The target is a DUF4232 domain-containing protein from Streptomyces.

Target sequence: MKNEYEANEKPRLELIVRNVSGTACKVGLGPKQAVVTITQASGNKPVWSGADCPTGAGNVFYRLPAQGEAKQSLEWDRKPSAPDQCQTPPAGSAAPDTYVVEVKAPGMPVARTSFVLKQD

Starting minibinder sequence: MDLKEIERRSKEVIAQYPTDYDLAVFEVYIRIPGKPVPEKDRKYVIAIVDKNGTAVFSQYFPKELTEEEGEGFLRKLDAFLSQ

Here is the predicted structure of the unmutated complex.
């Protein structure tokens, strides 16, 4: 179990939505519906957003049967992103620090976790 | 008031109205794989969905509600359904 990463490791994150009721429903968990952001804790500097350069549709709906689960996995390459810069992404890599992950979606609480990128 | 109780009582409120609405309850969180998620970071959404699965009313909560918070939600739900 790991919330600290060495220089050659890529952080992995999972967004979990579990239907804990008896009613099937649909939820939107695409990268423009459930927007993931990664922020460097020092200076509170945003570095990456899943909405900047999604690979595929921005809106993706999941059907959740009773007691079902949807899981969205993210592996972050430790590189910054910016809107409209998908062919020439911002230069550099994330510095050693603590990073805060937030997921924001309409009608849902902000989900939050953190991880550490270690110094070599 | 735990989620089973609020779900049960929400269904009782919905049943008082001639709608095709259903109730859905979700647990939502984000984690590092293999790392346990503290209870305080687990959030719950109560959603009223139409026949197409679209949420027409929703509210989110910590895992357990005070009685006042649960009663407040039920009043908001009833007000929504009665309009």
């Amino acid at each position: 179990m790991k919330n600290e990463y060495e220089a050659n490791e890529k952080p992995r994150l999972e967004l979990i939505v579990r239907n804990v009721s008896g009613t099937a429903c649909k939820v939107g968990l695409g990268p423009k519906q459930a927007v993931v952001t990664i922020t460097q804790a020092s200076g509170n500097k945003p570095v990456w957003s899943g909405a900047d350069c999604p690979t595929g549709a921005g809106n993706v709906f999941y059907r959740l049967p009773a007691q079902g689960e949807a899981k969205q996995s993210l592996e972050w390459d430790r590189k910054p992103s910016a809107p409209d810069q998908c062919q020439t992404p911002p230069a550099g890599s994330a510095a050693p620090d603590t990073y805060v992950v937030e997921v924001k979606a309409p009608g849902m609480p902000v989900a939050r976790t953190s991880f550490v990128l270690k110094q070599d | 008031m735990d989620l089973k109780e609020i779900e049960r009582r929400s269904k009782e409120v919905i049943a008082q109205y001639p709608t095709d609405y259903d109730l859905a309850v979700f647990e939502v969180y984000i984690r590092i794989p293999g790392k346990p998620v503290p209870e305080k970071d687990r959030k719950y959404v109560i959603a009223i969905v139409d026949k197409n699965g679209t949420a027409v009313f929703s509210q989110y909560f910590p895992k357990e509600l005070t009685e006042e918070e649960g009663e407040g939600f039920l009043r908001k739900l009833d007000a929504f359904l009665s309009q």

All structures, and all verdicts on whether a swap strengthens, weakens or preserves binding, are computed rather than measured.

## Round 1: A24R

Swapping in A24R leaves predicted binding unchanged. In the binder's first strand, A24 rests against target C25. The much longer arginine gives up that contact and only grazes target K26, while binder V28 loses touch with target M108. The new charge finds no acidic partner, and the starting design remains the baseline.

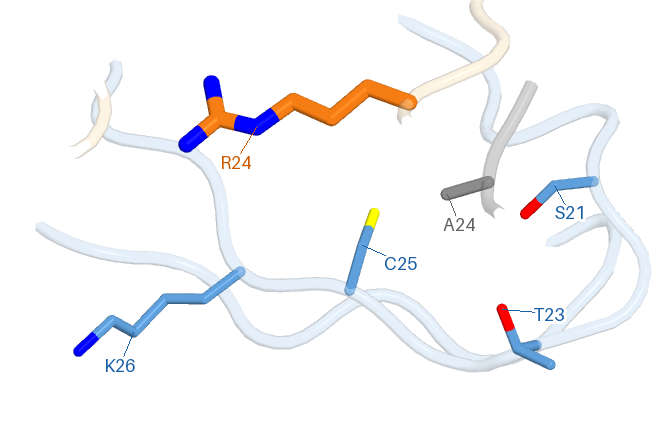
A24R near target S21, T23, C25 and K26, with the old side chain gray, the new one orange and target residues blue. These views use one predicted model apiece and draw its polar contacts as dashes; the text follows the consensus of the predictions, so the two can differ.

## Round 2: Y60N

With Y60N, predicted binding is improved. This position in the binder's third strand touches target P109 both as a bulky tyrosine and as a small, polar asparagine. The gains appear elsewhere: binder I30 reaches target V101, and binder I32 reaches target L13 and T113. The asparagine may let the binder settle more snugly along the target. Y60N joins the baseline.

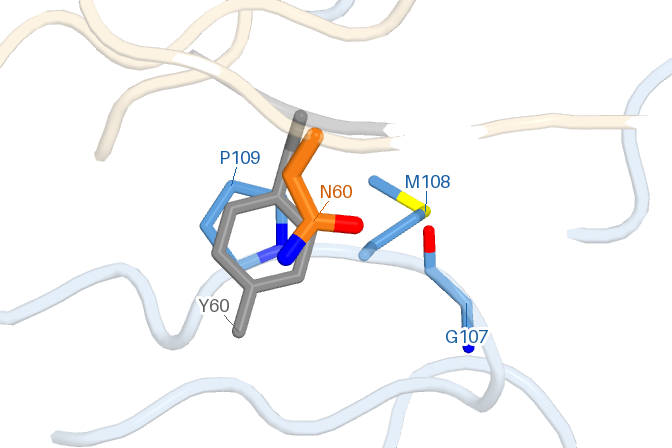
Y60N beside target G107, M108 and P109.

## Round 3: F26I + Y29W

F26I + Y29W, both in the binder's first strand, leaves predicted binding unchanged. Binder F26 spans target V17, N19, C25 and V27, whereas isoleucine keeps only C25. Tryptophan at 29 preserves the backbone hydrogen bond and packing with target I16 and extends to R18. Binder R31, K35 and P36 also gain contacts. Losses and gains may cancel, and neither swap is kept.

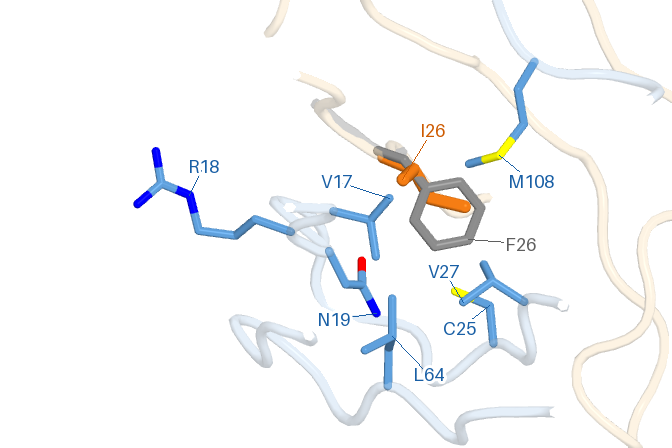
F26I among target V17, N19, C25 and V27.

## Round 4: I30V + G53L

The pair I30V + G53L improves predicted binding. In the first strand, the shorter V30 loses target V101 but retains V103, A111, R112 and T113. Binder loop residue G53 offers only a backbone hydrogen bond to target K26. Leucine keeps that bond and adds a side chain that lies against target A24, C25 and R63.

Covering this extra surface is a plausible source of the gain, although the paired test cannot separate the swaps. Both enter the baseline.

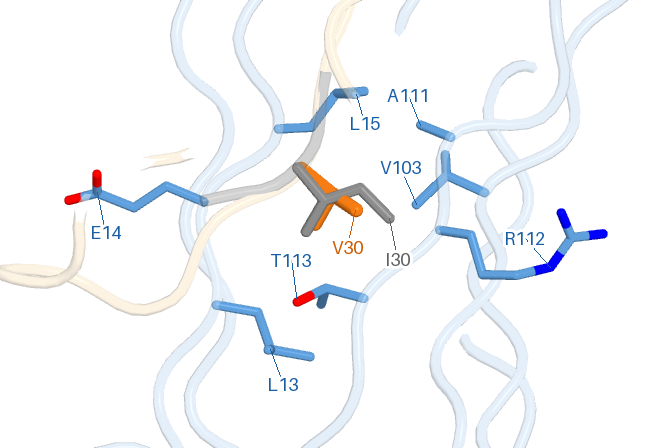
I30V facing target V103, A111, R112 and T113.

## Round 5: I32M + L53G

After the loop swaps I32M + L53G, predicted binding is reduced. Methionine at 32 stays on target F115 and trades N3 for Y5 and L13. Returning binder position 53 to glycine removes the packing against target A24, C25 and R63, and this time the backbone bond to K26 goes too. That fits a useful role for the leucine, though I32M may also contribute. The baseline keeps I32 and L53.

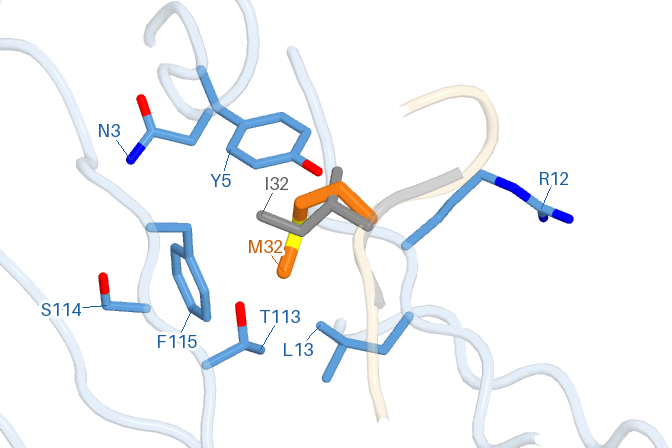
I32M near target N3, Y5, L13 and F115.

## Round 6: D22N + V25L

D22N + V25L makes no appreciable difference to predicted binding. Early in the first strand, asparagine at 22 still touches target T23 but lacks the aspartate's hydrogen bond. Leucine at 25 loses packing against target S21, yet stays on V20 and keeps the backbone hydrogen bonds to both. Those bonds do not use the binder's side chain, which may explain the tolerance. The baseline stands.

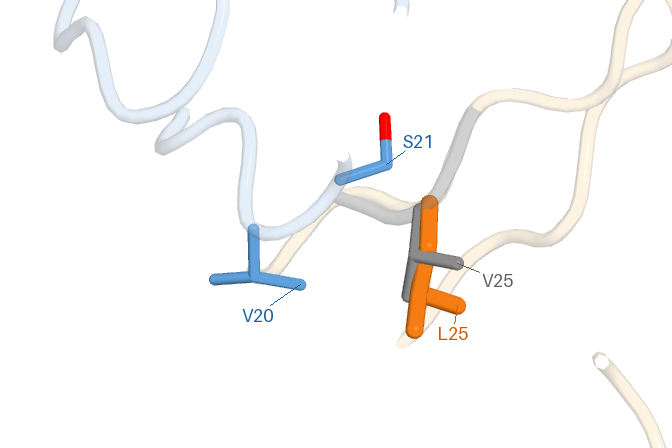
V25L beside target V20 and S21.

## Round 7: D22E + T54E

With D22E + T54E, predicted binding is again unchanged. Glutamate at 22 reproduces the aspartate's hydrogen bond and packing with target T23. In a binder loop, T54 only brushes target K26, whereas E54 forms a salt bridge with it. A new ion pair need not pay off, since charged groups give up favorable interactions with water to meet. Neither swap is carried forward.

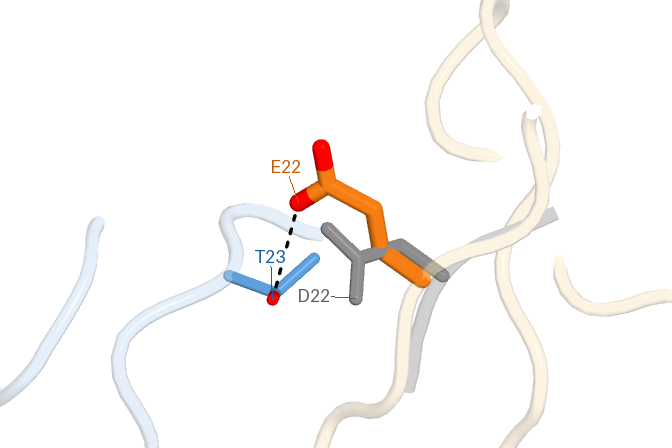
D22E next to target T23.

## Round 8: N60V

N60V reduces predicted binding. Valine touches target M108 and P109, just as asparagine does in the baseline, so the local contacts do not explain the drop. Farther away, binder F26 loses target N19 and L64, and binder R31 comes close to the like-charged target K71. As tyrosine and valine both trail asparagine, this position may prefer a small polar group. N60 stays.

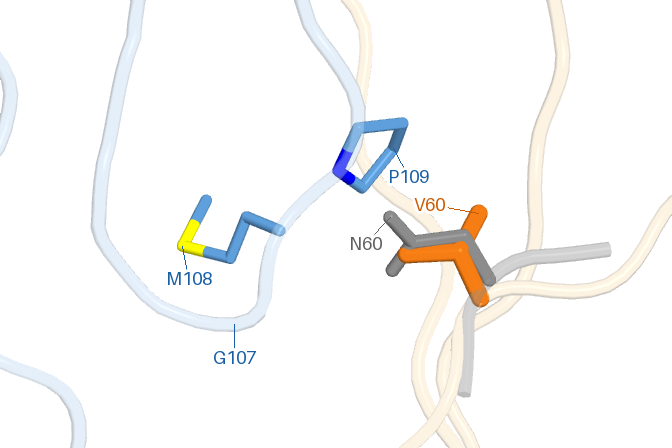
N60V alongside target G107, M108 and P109.

## Round 9: Y29L

Under Y29L, predicted binding is reduced. Leucine keeps both the backbone hydrogen bond and the packing with target I16, but contacts shift along the first strand: binder F26 leaves target N19, C25 and L64 for M108. Aromatic residues generally suit β-strands, and a broad ring here may help hold the strand in place. The baseline retains Y29.

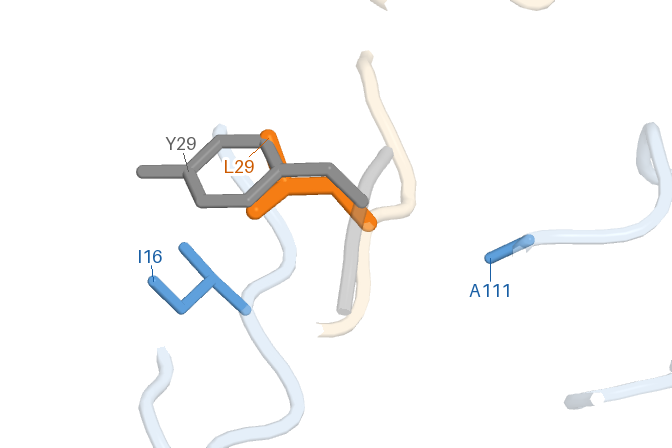
Y29L with target I16 and A111.

## Round 10: N60S

The swap N60S leaves predicted binding unchanged. Serine at this third-strand position keeps target P109 and lets go of M108 at no evident cost. Valine touches both and fares worse, so being small and polar seems to matter more here than reaching M108. The baseline continues with asparagine.

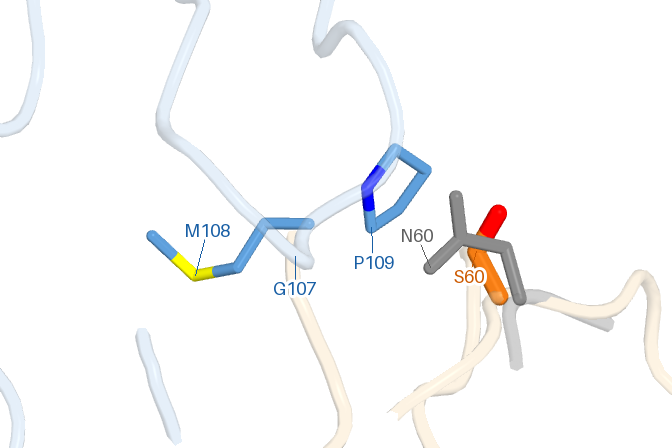
N60S near target G107, M108 and P109.

## Round 11: R31T + I32V

Combining R31T + I32V reduces predicted binding. At the end of the first strand, binder R31 holds target E14 through a backbone hydrogen bond and a salt bridge, and neutral threonine keeps only the former. Next door, the shorter V32 retains target N3 but loses F115, while binder K35 slips off target N3. The missing charge pair is a reasonable suspect, though its effect is not isolated. Both swaps are dropped.

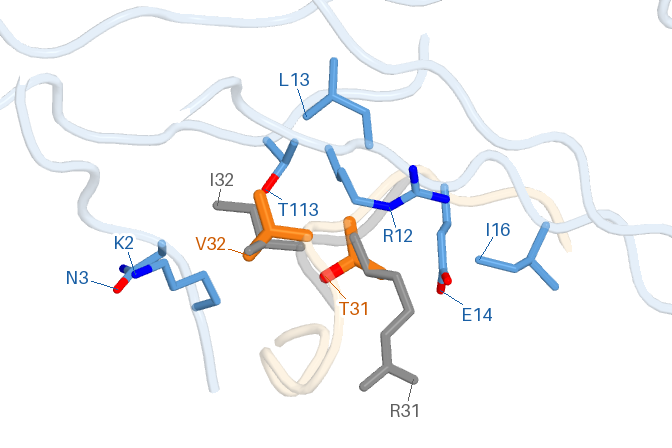
R31T + I32V near target N3, R12, E14 and I16.

## Round 12: E27F

With E27F, predicted binding is reduced. Binder E27, midway along the first strand, pairs with target R18 through both backbone and charge. Phenylalanine preserves the backbone bond and lies against target R18 and V20, but it cannot form the salt bridge. The added nonpolar contact apparently fails to replace an acid facing that arginine, so E27 remains.

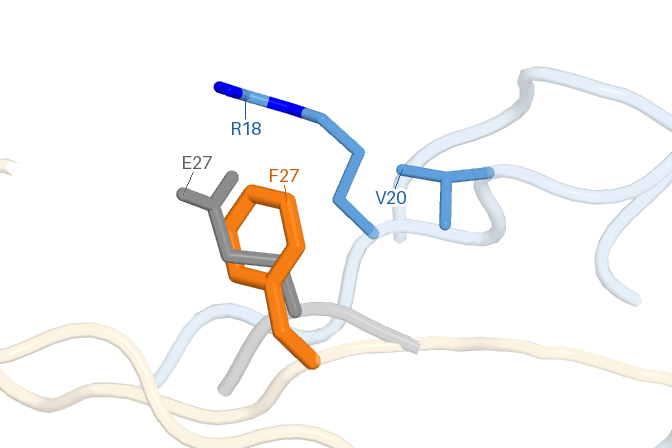
E27F opposite target R18 and V20.

## Round 13: K35T

K35T leaves predicted binding unchanged. In the loop after the binder's first strand, lysine touches target N3, and threonine touches the neighboring K2 instead. One contact with the start of the target chain seems about as good as the other. The baseline keeps its lysine.

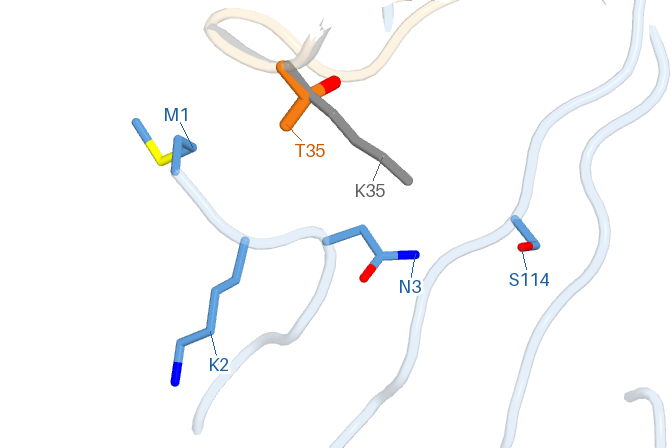
K35T beside target M1, K2 and N3.

## Round 14: V25I + P33A

For V25I + P33A, predicted binding is reduced. Isoleucine keeps the valine's contacts with target V20 and S21, and alanine keeps the loop proline's contacts with target R12 and E14. Each even adds a backbone hydrogen bond, to target S21 and R12 respectively.

These local contacts do not account for the result. Removing proline may loosen the loop, and binder F26 also loses target N19, C25 and L64, but neither swap can be singled out. The baseline is retained.

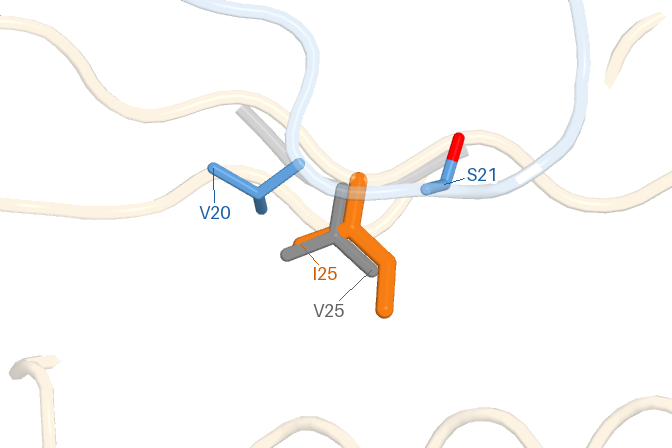
V25I against target V20 and S21.

## Round 15: V30L

After V30L, predicted binding is unchanged. Leucine keeps the valine's contacts with target V103, A111, R112 and T113 and stretches to L15 and V101. Valine may already cover enough of this largely nonpolar patch that extra reach brings little. V30 stays in the baseline.

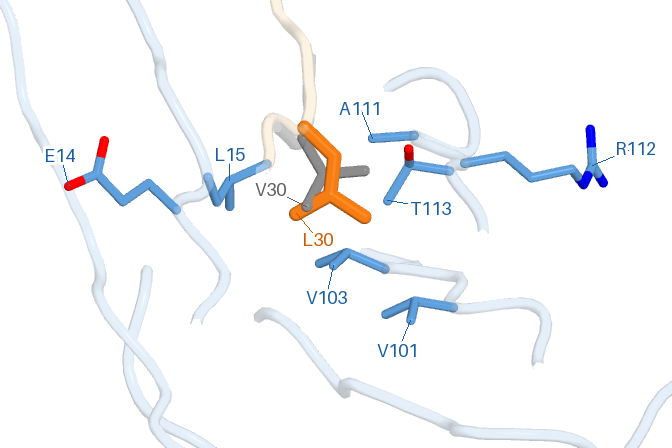
V30L among target L15, V101, V103, A111 and T113.

## Round 16: L23A + F26L

With L23A + F26L, predicted binding is greatly improved. Binder position 23 hydrogen-bonds to target T23 through its backbone, which alanine also does. At 26, leucine keeps target V17, N19 and C25 while giving up V27 and L64. Binder D22 loses its hydrogen bond to target T23, but the first helix gains contacts: binder E7 touches target S21 and bonds to the G22 backbone, and binder K11 bonds to target T23.

Trimming the two strand side chains may let the helix settle against this target loop. How much each swap contributes is unresolved, and both join the baseline.

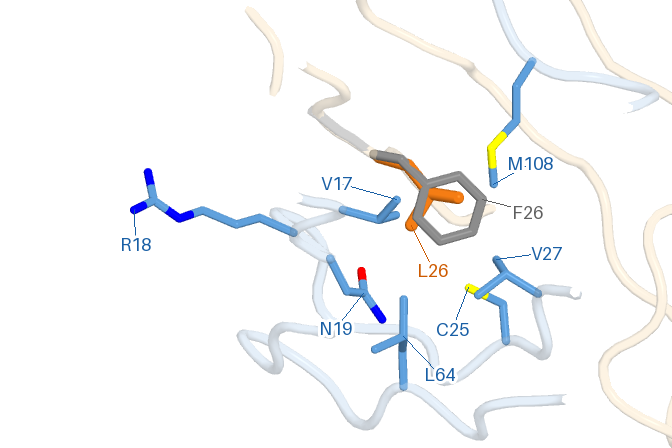
F26L surrounded by target V17, N19, C25, V27 and L64.

## Round 17: K35T + R42Y

K35T + R42Y leaves predicted binding unchanged. Threonine at 35 again exchanges target N3 for K2. Binder loop residue R42 sits near the like-charged target R18, and tyrosine removes that pairing without making a lasting contact of its own. The result suggests that any repulsion between the arginines is mild. Neither swap is adopted.

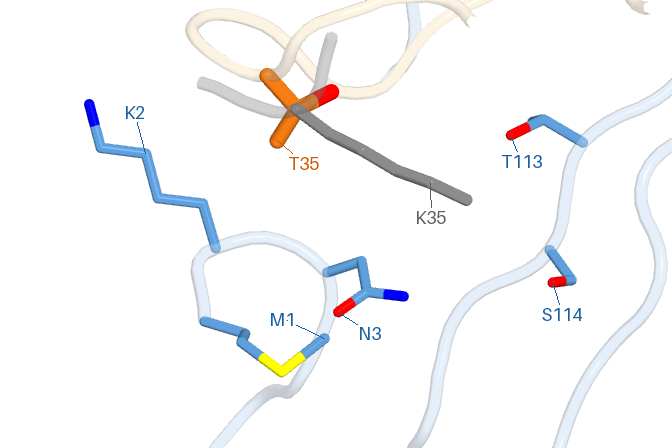
K35T near target M1, K2, N3 and S114.

## Round 18: F61I

F61I improves predicted binding. Neither phenylalanine nor isoleucine at this binder loop position has a persistent contact with the target, so direct contacts offer no explanation. Elsewhere, binder P36 gains target M1 and binder N60 loses target M108. The effect may be indirect, perhaps through the binder's own packing. I61 becomes part of the baseline.

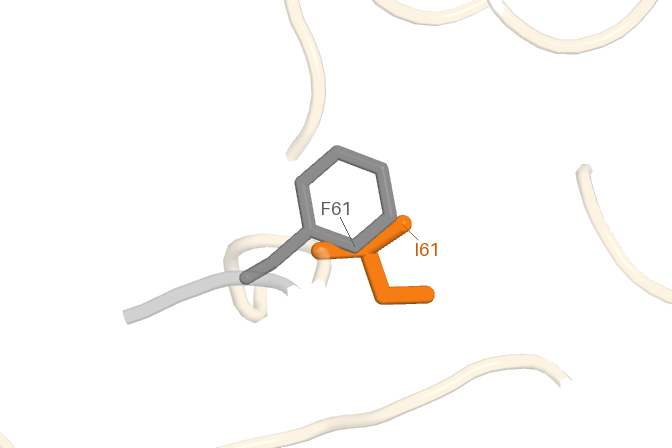
F61I, with no target residue close enough to be drawn.

## Round 19: I32E

With I32E, predicted binding is unchanged. Glutamate in this binder loop keeps target N3, loses the nonpolar contact with F115, and both touches and hydrogen-bonds to Y5. The new polar interaction may offset the lost packing, which suggests that contact with target F115 is replaceable. The baseline keeps I32.

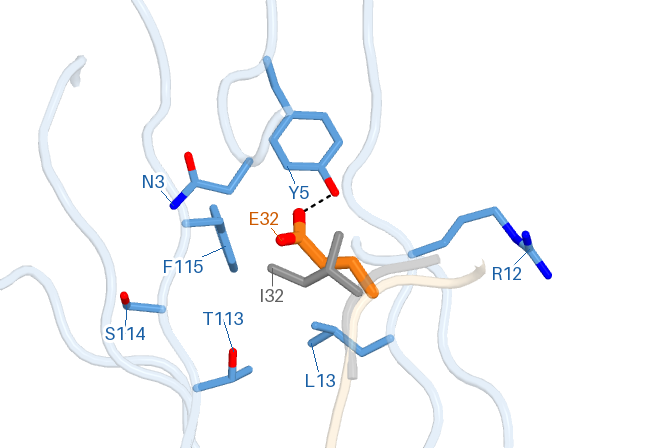
I32E among target N3, Y5 and F115.

## The best design and what the predictions favor

The best design carries L23A + F26L + I30V + G53L + Y60N + F61I. Its predicted binding is greatly improved over the start, and its interface is modelled with confidence.

Final sequence: MDLKEIERRSKEVIAQYPTDYDAAVLEVYVRIPGKPVPEKDRKYVIAIVDKNLTAVFSQNIPKELTEEEGEGFLRKLDAFLSQ

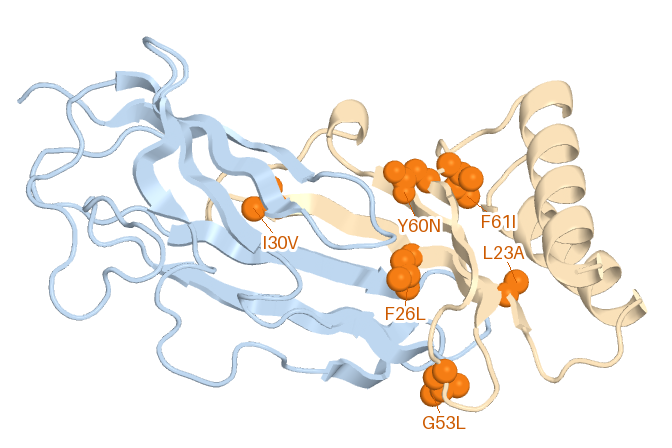
The final complex, with the target pale blue, the binder pale orange and side chains that differ from the start as orange spheres.

The predictions favor a binder built around strand pairing, with the backbones of binder V25, E27, Y29 and R31 bonded to target V20, R18, I16 and E14. Along that strand they favor an acid at 27 facing target R18, an aromatic ring at 29 over target I16 and, on the evidence of a paired swap, a base at 31 facing target E14.

Moderately sized aliphatic side chains suit the nearby patches: leucine at 26 against target V17, N19 and C25, valine or leucine at 30 against target V103 and A111, and leucine at 53 over target A24, C25 and R63. Binder A23 and L26 are favored together, with helix residues E7 and K11 bonding to the target loop at G22 and T23. Binder position 60, beside target P109, does best with a small polar residue, and 61 prefers isoleucine to phenylalanine. Binder positions 22, 24, 32, 35, 42 and 54 accept some variation.

The predictions argue against phenylalanine at 27, leucine at 29, and tyrosine or valine at 60. They also disfavor the pairs I32M + L53G, R31T + I32V and V25I + P33A, so keeping binder L53, R31 and P33 is the cautious choice. Extra contacts alone are a poor guide, since several swaps add them with no gain in predicted binding.